# Binder variants against an FMN-dependent NADH:quinone oxidoreductase

The target is an FMN-dependent NADH:quinone oxidoreductase from Pseudonocardiaceae.

Target sequence: MTLLRIDTSVRRQGSVSRELADVFADAWPEEEIVRRDLTACPDLHATWQDAVAAGFLPEEQRTPAMRAAKAAATELADEALAAREIAVAAPLYNFGAPATLKSWIDLLITDPRFDPRHTPQGQALAGVPVTLLIARGGGYRPGTPREGWDHATPYLRRIFGDLFGAEVTVIAAELTAVEFDPSMAALRPQAAASRAEARSTAATVAAQHAARRGRERVLVEPSGNRR

Starting minibinder, the first lead: SEDEMNEQAIQGLLAQIQELLKEDEDDEEKAEEILNASENLFLVINKESFEKFMAFRRSLSKGDSAKEKMKKLKKFVIKWAKENGYDVKGF

A model of the two together, with the target as the first chain:
């Protein structure tokens, strides 16, 4: 059983999305965590271009770059399909998903197992829990000026839930720009409250998922004990 | 609570304004920082309050000194706070 952990924040220190992923991943043994940090995957967009081009050619006409790109896309798809659960840690960049996360999704879809046009039997992540650990620099609550401006969360729900069939949970912390924007200093208490609530929710959801995995092991691997 | 945290933020803002007004020097950089902090506060409260603040900020004259801007800001924040049920005693 593995957790696939996707990190996307360009910040290596002070990243709230990485912190929430750390809290969530604490329910997993380290050896069961597959880590995919998209900031360490250079050329994702170029890889996507070559993978798409490869898909239009028979294998004998593919260049070495196209073959490498297809192999990289297959590796990412294999990781996702092998995972028992997926955690996606992402800040909002310019009201949307990080560009590297978009490229990772695009690469997955170049694999026939994630392409709905090539998967007549069902969705690639059917019933797989996917936890979105979102950091919002500002505030987006109903009734505030930025209500509805989060274009990342609805997009990711569409992809993982509707397209891939995953069981999506969203955990968000807001006002995270207090970590680096002095003009938000007066909002540090509200930001701390939001962060603490998100951390608590991440721990609770992770514990609930761990309990469910424990029950599944009993049902799938019957013990010799009395029933 | 959210209301208690908002009230503390408003009182903290008013305290910063008062400290700048007590200084002998006209600190334009600090006045701009306080205006930016005010904007961020109203941005997370609600749309109506944010729109009122932005209308206030647009009304500030380029010729206003930093202290003149801070006096106007103090009056705006106190009036707004009373209209919205926040305690601003001592300011």
């Amino acid at each position: 059983m593995t957790l696939l952990r996707i990190d996307t924040s360009v910040r290596r220190q002070g990243s709230v999305s990485r912190e929430l992923a750390d809290v969530f991943a604490d329910a997993w043994p380290e050896e069961e965590i597959v880590r995919r940090d998209l900031t360490a995957c250079p050329d994702l967009h170029a890889t996507w271009q070559d993978a798409v081009a490869a898909g239009f050619l028979p294998e004998e006409q593919r260049t070495p770059a196209m073959r490498a790109a297809k192999a990289a896309a297959t590796e990412l798809a294999d990781e996702a399909l092998a995972a028992r659960e997926i955690a996606v840690a992402a800040p909002l960049y310019n009201f949307g998903a990080p560009a590297t996360l978009k490229s990772w999704i695009d690469l997955l879809i170049t694999d026939p197992r994630f392409d709905p046009r090539h998967t007549p039997q069902g969705q690639a992540l059917a019933g797989v829990p996917v936890t979105l650990l979102i950091a919002r620099g500002g505030g987006y609550r109903p009734g505030t000026p930025r209500e509805g401006w989060d274009h990342a969360t609805p997009y990711l729900r569409r992809i993982f839930g509707d397209l891939f069939g995953a069981e999506v949970t969203v955990i968000a912390a807001e006002l995270t720009a207090v970590e680096f924007d002095p003009s938000m200093a007066a909002l540090r208490p509200q930001a701390a409250a939001s962060r603490a609530e998100a951390r608590s929710t991440a721990a609770t959801v992770a514990a609930q998922h761990a309990a469910r995995r424990g029950r599944e092991r009993v049902l799938v691997e019957p013990s010799g004990n009395r029933r | 609570s959210e209301d208690e945290m908002n009230e503390q933020a408003i009182q903290g803002l008013l305290a910063q304004i008062q400290e700048l007004l007590k200084e002998d020097e006209d600190d334009e950089e600090k006045a701009e920082e306080i205006l930016n902090a005010s904007e961020n506060l109203f941005l997370v409260i609600n749309k109506e309050s944010f729109e009122k603040f932005m209308a206030f900020r647009r009304s500030l004259s380029k010729g206003d000194s930093a202290k003149e801007k801070m006096k106007k800001l103090k009056k705006f924040v106190i009036k707004w706070a009373k209209e919205n049920g926040y305690d601003v005693k001592g300011f």

All structures and binding outcomes described here are computed rather than measured.

## Arginine at 37, threonine at 44

The first variant has arginine in place of Ala37 and threonine in place of Val44, both in helix 2. Ala37 grazes target Ser183, while Val44 rests on target Leu175 and Leu187 and makes a backbone hydrogen bond to Arg141. This binder is predicted to stick far worse than the current lead, and no reliable pose emerges. Arginine may crowd the interface, or threonine's hydroxyl may suit the leucines poorly.

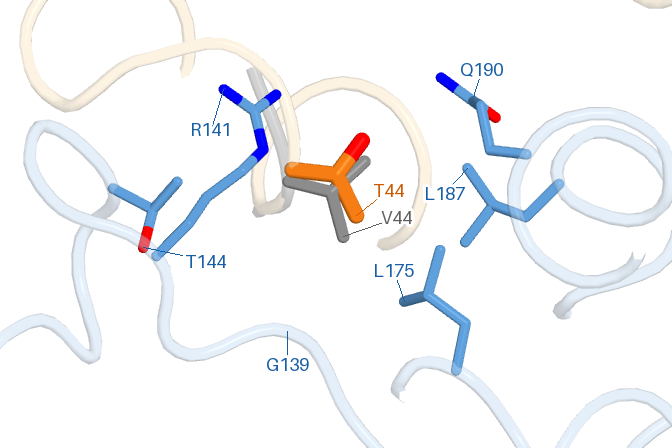
Threonine (orange) in place of Val44 (gray), with target residues including Arg141, Leu175 and Leu187 in blue. Dashes in these pictures mark polar contacts in a single prediction; some don't hold up in repeat predictions, and the text doesn't count them.

## Lysine at 9, glutamine at 40

Here lysine stands in place of Ala9, which lies against target Ala186, and glutamine in place of Asn40, which hydrogen-bonds to target Ser183 and contacts Met184. The modelled complex is far less stable, its arrangement uncertain. A long, charged lysine may not fit the alanine's space, though the edits cannot be separated here.

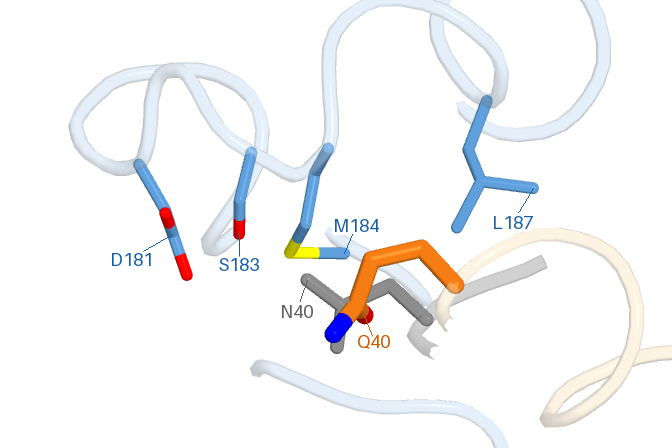
Glutamine in place of Asn40, near target Asp181, Ser183, Met184 and Leu187.

## Lysine at 51, serine at 62

This variant carries lysine in place of Glu51 in helix 3 and serine in place of Lys62 in a loop. Neither original residue keeps contact with the target. Predicted binding roughly holds, and the lead is unchanged. Binder Lys47 gains packing on target Gly143, but both new residues stay off the interface, which probably explains the tolerance.

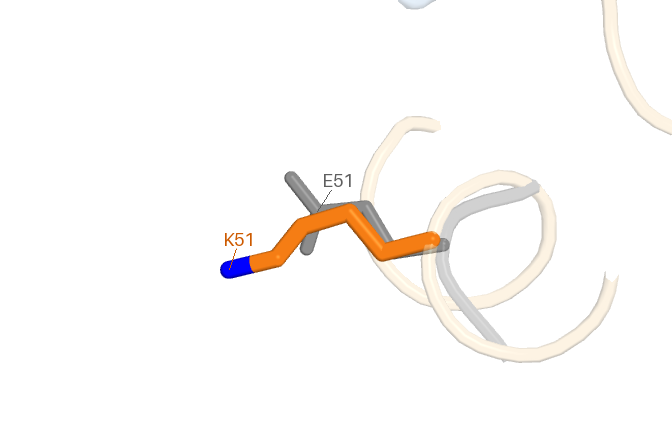
Lysine in place of Glu51, with no target residue close enough to draw.

## Tyrosine at 2, valine at 5, histidine at 6

Helix 1 receives tyrosine in place of Glu2, valine in place of Met5 and histidine in place of Asn6. Glu2 forms a salt bridge with target Arg141, Met5 lies across target Pro189, Gln190 and Ala193, and Asn6 hydrogen-bonds to Gln190. The binder is expected to stick worse than the current lead and cannot be placed with confidence. Shortening residue 5 while altering both polar contacts may loosen this helix's grip.

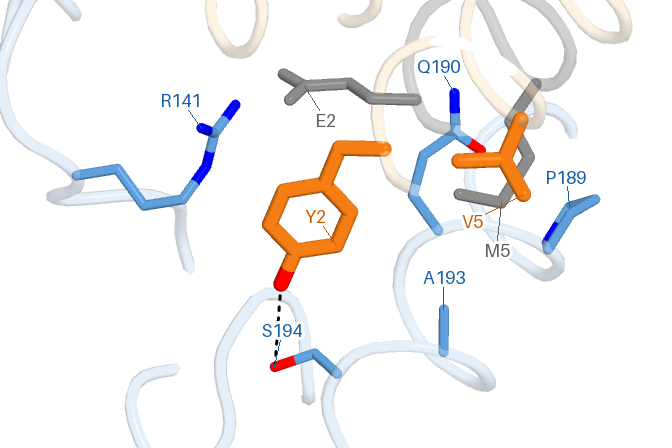
Valine in place of Met5 and tyrosine in place of Glu2, near target Arg141, Pro189, Gln190 and Ala193.

## Isoleucine at 43, alanine at 46

The edits are isoleucine in place of Leu43, which leans on target Pro145, and alanine in place of Asn46, a loop residue skimming target Gly143, Thr144 and Pro145. The computed complex is much less stable, with no dependable pose. Isoleucine branches nearer the backbone and may meet the proline poorly, or the binder's loop may need its asparagine.

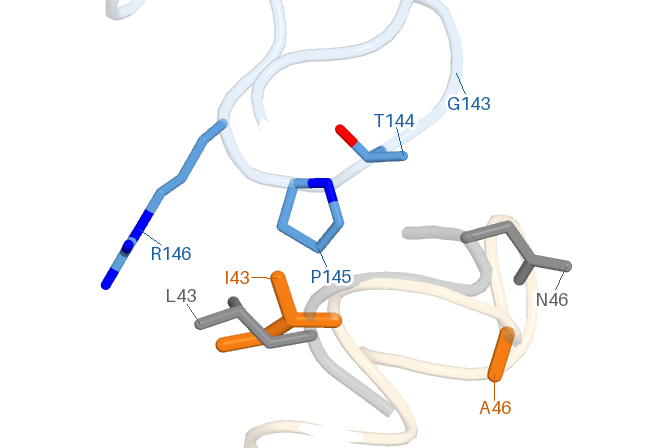
Isoleucine in place of Leu43 and alanine in place of Asn46, beside target Gly143 through Arg146.

## Valine at 2, glutamate at 47

Valine in place of Glu2 accompanies glutamate in place of Lys47. Glu2 pairs with target Arg141, and Lys47 packs against target Pro145 and hydrogen-bonds to Gly143, backbone to backbone. Predicted binding stays about level, so the lead remains. Val2 only brushes Arg141, suggesting that the salt bridge is dispensable. Glu47 keeps the lysine's contacts, presumably because they do not depend on charge.

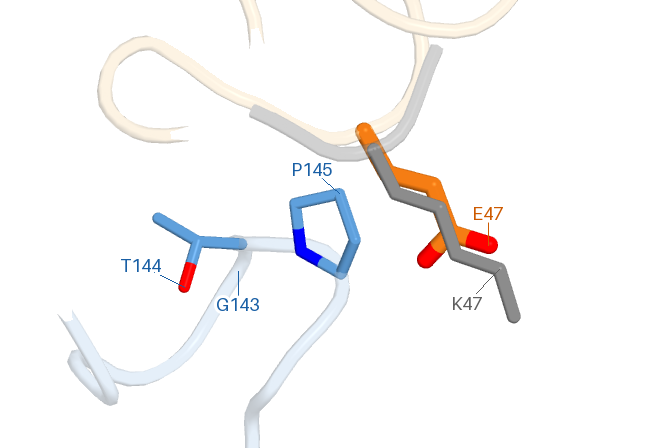
Glutamate in place of Lys47, beside target Gly143, Thr144 and Pro145.

## Glutamine at 6, arginine at 41

This variant has glutamine in place of Asn6, a hydrogen-bond partner of target Gln190, and arginine in place of Leu41, which lightly touches target Leu187. The binder is predicted to stick far worse than the current lead, and its position is unresolved. A charge beside the target's leucine may be costly, as may a longer amide at position 6.

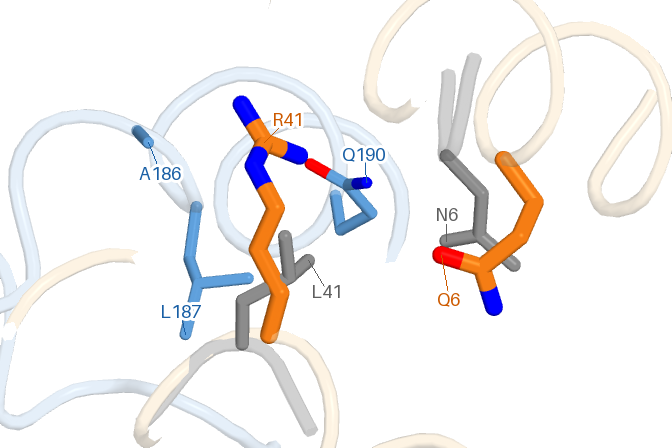
Arginine in place of Leu41 and glutamine in place of Asn6, near target Ala186, Leu187 and Gln190.

## Glutamine at 2, leucine at 37

Glutamine in place of Glu2 removes the charge facing target Arg141, and leucine in place of Ala37 adds bulk at a light contact with target Ser183. The modelled complex is less stable and has no trustworthy pose. Since a variant with valine at position 2 was tolerated, crowding by Leu37 seems the likelier cause.

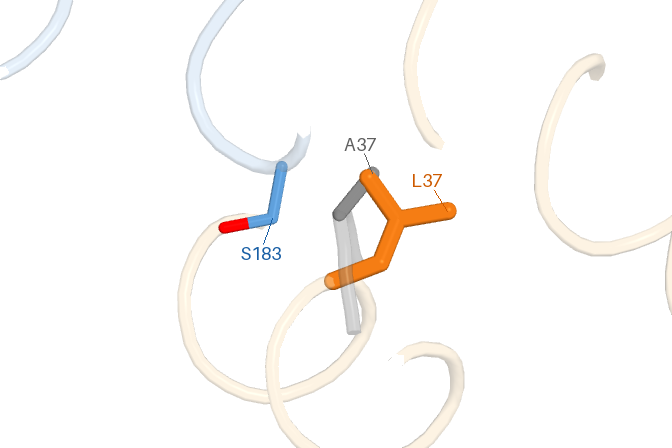
Leucine in place of Ala37, next to target Ser183.

## Valine at 9, lysine at 43

The edits are valine in place of Ala9, which contacts target Ala186, and lysine in place of Leu43, which contacts target Pro145. Predicted binding worsens sharply, leaving no convincing pose. Valine may be too wide for its site, and lysine may cover the proline less well than leucine. Either could be responsible.

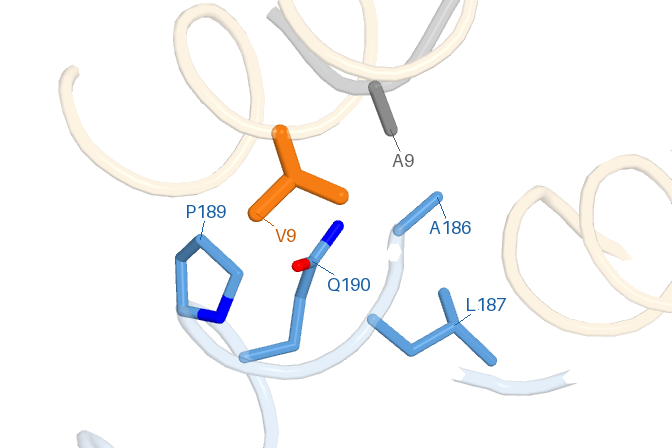
Valine in place of Ala9, with the variant laid onto the earlier design's pose near target Ala186, Leu187, Pro189 and Gln190.

## Glutamine at 2, lysine at 86

Glutamine in place of Glu2, the salt-bridge partner of target Arg141, now comes with lysine in place of Tyr86, a loop residue without lasting target contact. The binder is predicted to stick better than the current lead, and both edits carry forward. Gln2 just grazes target Arg141 and Gln190, and Lys86 stays off the interface, so the contacts do not explain the gain.

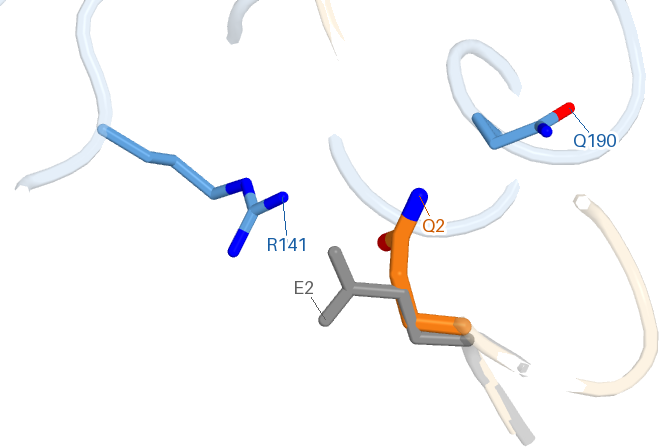
Glutamine in place of Glu2, near target Arg141 and Gln190.

## Proline at 41, glutamine at 46

This variant has proline in place of Leu41 and glutamine in place of Asn46, which lightly touch target Leu187 and the target's Gly143–Pro145 loop, respectively. The computed complex is less stable, and the edits are dropped. Pro41 skims target Ala186 and Leu187, while Gln46 reaches only Gly143. Binder Gln2, Ala9 and Ala37 gain packing, but Asn40 leaves target Met184, perhaps because proline distorts helix 2.

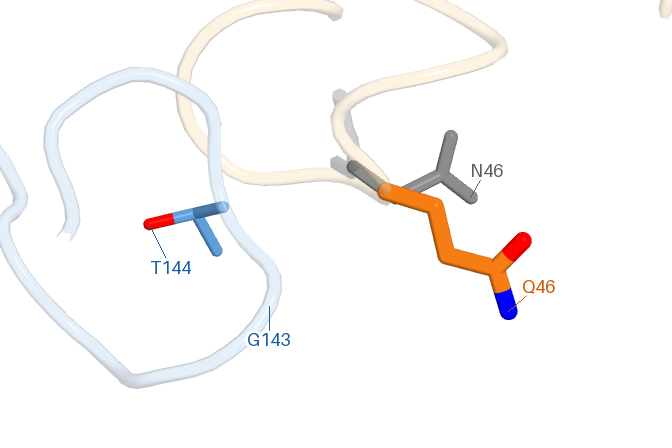
Glutamine in place of Asn46, near target Gly143 and Thr144.

## Proline at 27, glutamine at 40

Helix 2 receives proline in place of Asp27, which has no steady target contact, and glutamine in place of Asn40, which hydrogen-bonds to target Ser183 and touches Met184. Predicted binding improves, and this variant becomes the current lead. Gln40 trades the hydrogen bonds for packing against both residues, and binder Gln2 settles onto target Arg141 and Gln190. Pro27 makes no contact but may stiffen the start of the helix, so neither edit earns sole credit. The result points to Lys9 as the likelier problem in the earlier Gln40 variant.

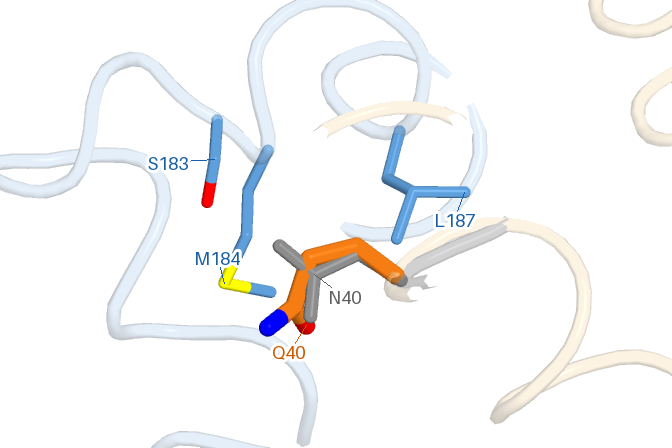
Glutamine in place of Asn40, beside target Ser183, Met184 and Leu187.

## Phenylalanine at 5, valine at 45, leucine at 50

The edits are phenylalanine in place of Met5, valine in place of Ile45 and leucine in place of Phe50. Met5 covers target Pro189, Gln190 and Ala193, Ile45 brushes target Thr144, and Phe50 rests on target Pro145. The binder is expected to stick about as well as the current lead, which is retained.

The pose shifts: Phe5 meets target Arg141, Leu175 and Gln190, Val45 skims the Gly143–Pro145 loop, and Leu50 stays on Pro145. Binder Ala9 and Leu13 gain packing, while Gln2 and Asn6 lose contacts with target Gln190 and Leu43 leaves Pro145. Gains and losses appear to cancel.

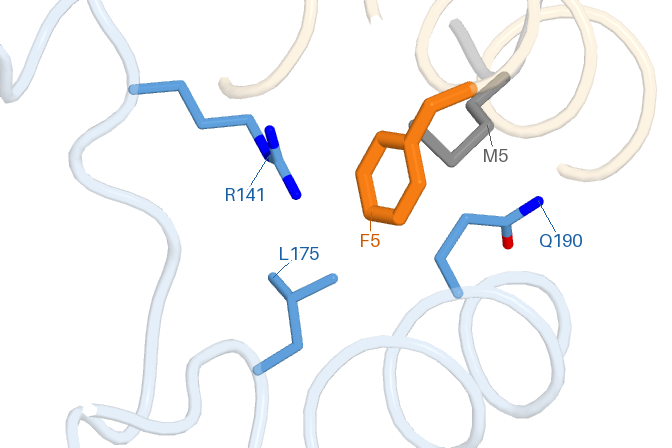
Phenylalanine in place of Met5, with the old binder laid onto the new pose near target Arg141, Leu175 and Gln190.

## Serine at 37, threonine at 88

Here serine stands in place of Ala37, at the edge of target Ser183, and threonine in place of Val88, a loop residue off the interface. The modelled complex is less stable, and neither edit is kept. The new residues match the old in their contacts, though binder Gln2 loses its packing on target Gln190. Both edits add polarity, but the contacts give no clear cause.

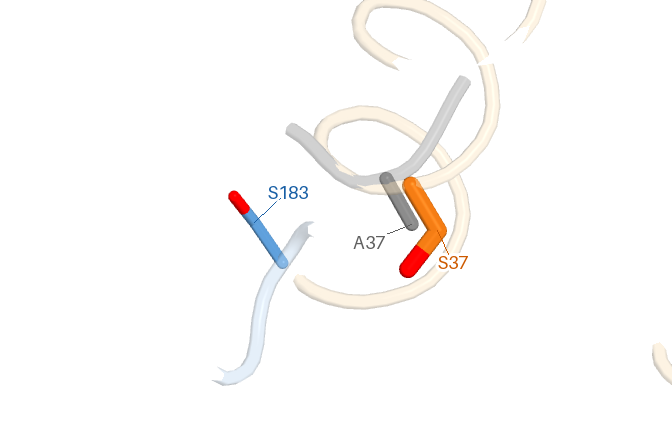
Serine in place of Ala37, next to target Ser183.

## Glutamate at 3, leucine at 56, threonine at 70

This variant carries glutamate in place of Asp3, leucine in place of Phe56 and threonine in place of Met70, in helices 1, 3 and 4. None of the original residues holds a target contact. Predicted binding improves, and all three edits are kept. The new residues also stay off the interface, and binder Gln2 loses its packing on target Gln190. Contacts do not account for the gain, which may arise within the binder's own fold.

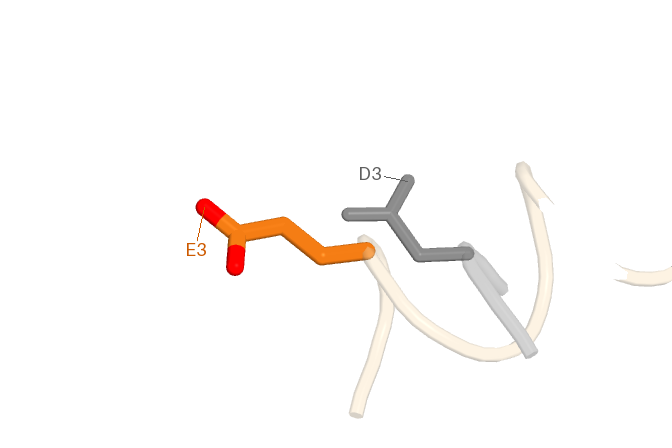
Glutamate in place of Asp3, with no target residue close enough to draw.

## The final design and the target's preferences

The last variant is the best overall, combining Gln2, Glu3, Pro27, Gln40, Leu56, Thr70 and Lys86. It is predicted to bind far better than the starting design, with a confidently modelled interface.

Final sequence: SQEEMNEQAIQGLLAQIQELLKEDEDPEEKAEEILNASEQLFLVINKESFEKFMALRRSLSKGDSAKEKTKKLKKFVIKWAKENGKDVKGF

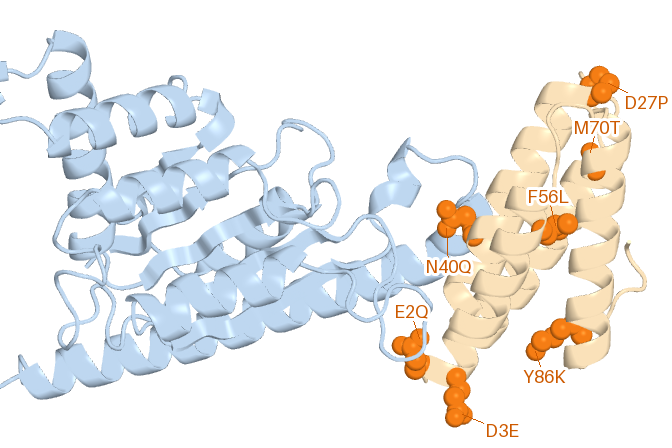
The final complex, with the target pale blue, the binder pale orange and side chains that differ from the start as orange spheres.

The predictions favor nonpolar side chains over two target patches. Binder Leu43 and Phe50 cover Pro145, with Leu43 also reaching Arg146, and binder Leu13 and Val44 cover Leu187. Target Gln190 supports binder Met5 and the small Ala9. Neutral amides supply much of the rest: binder Gln2 packs on target Arg141 and Asn6 hydrogen-bonds to it, Gln16 hydrogen-bonds to the backbone of target Ser183 and Ala186, and Gln40 hydrogen-bonds to Ser183 while packing on it and Met184. A salt bridge to Arg141 appears unnecessary, and binder position 47 accepts either charge.

The predictions disfavor anything larger than alanine at binder positions 9 and 37, charged or polar replacements for Leu41, Leu43 and Val44, and proline at 41. They also favor keeping Asn6, Asn46 and leucine specifically at 43. Each caution is an inference, since every edit was tested alongside others.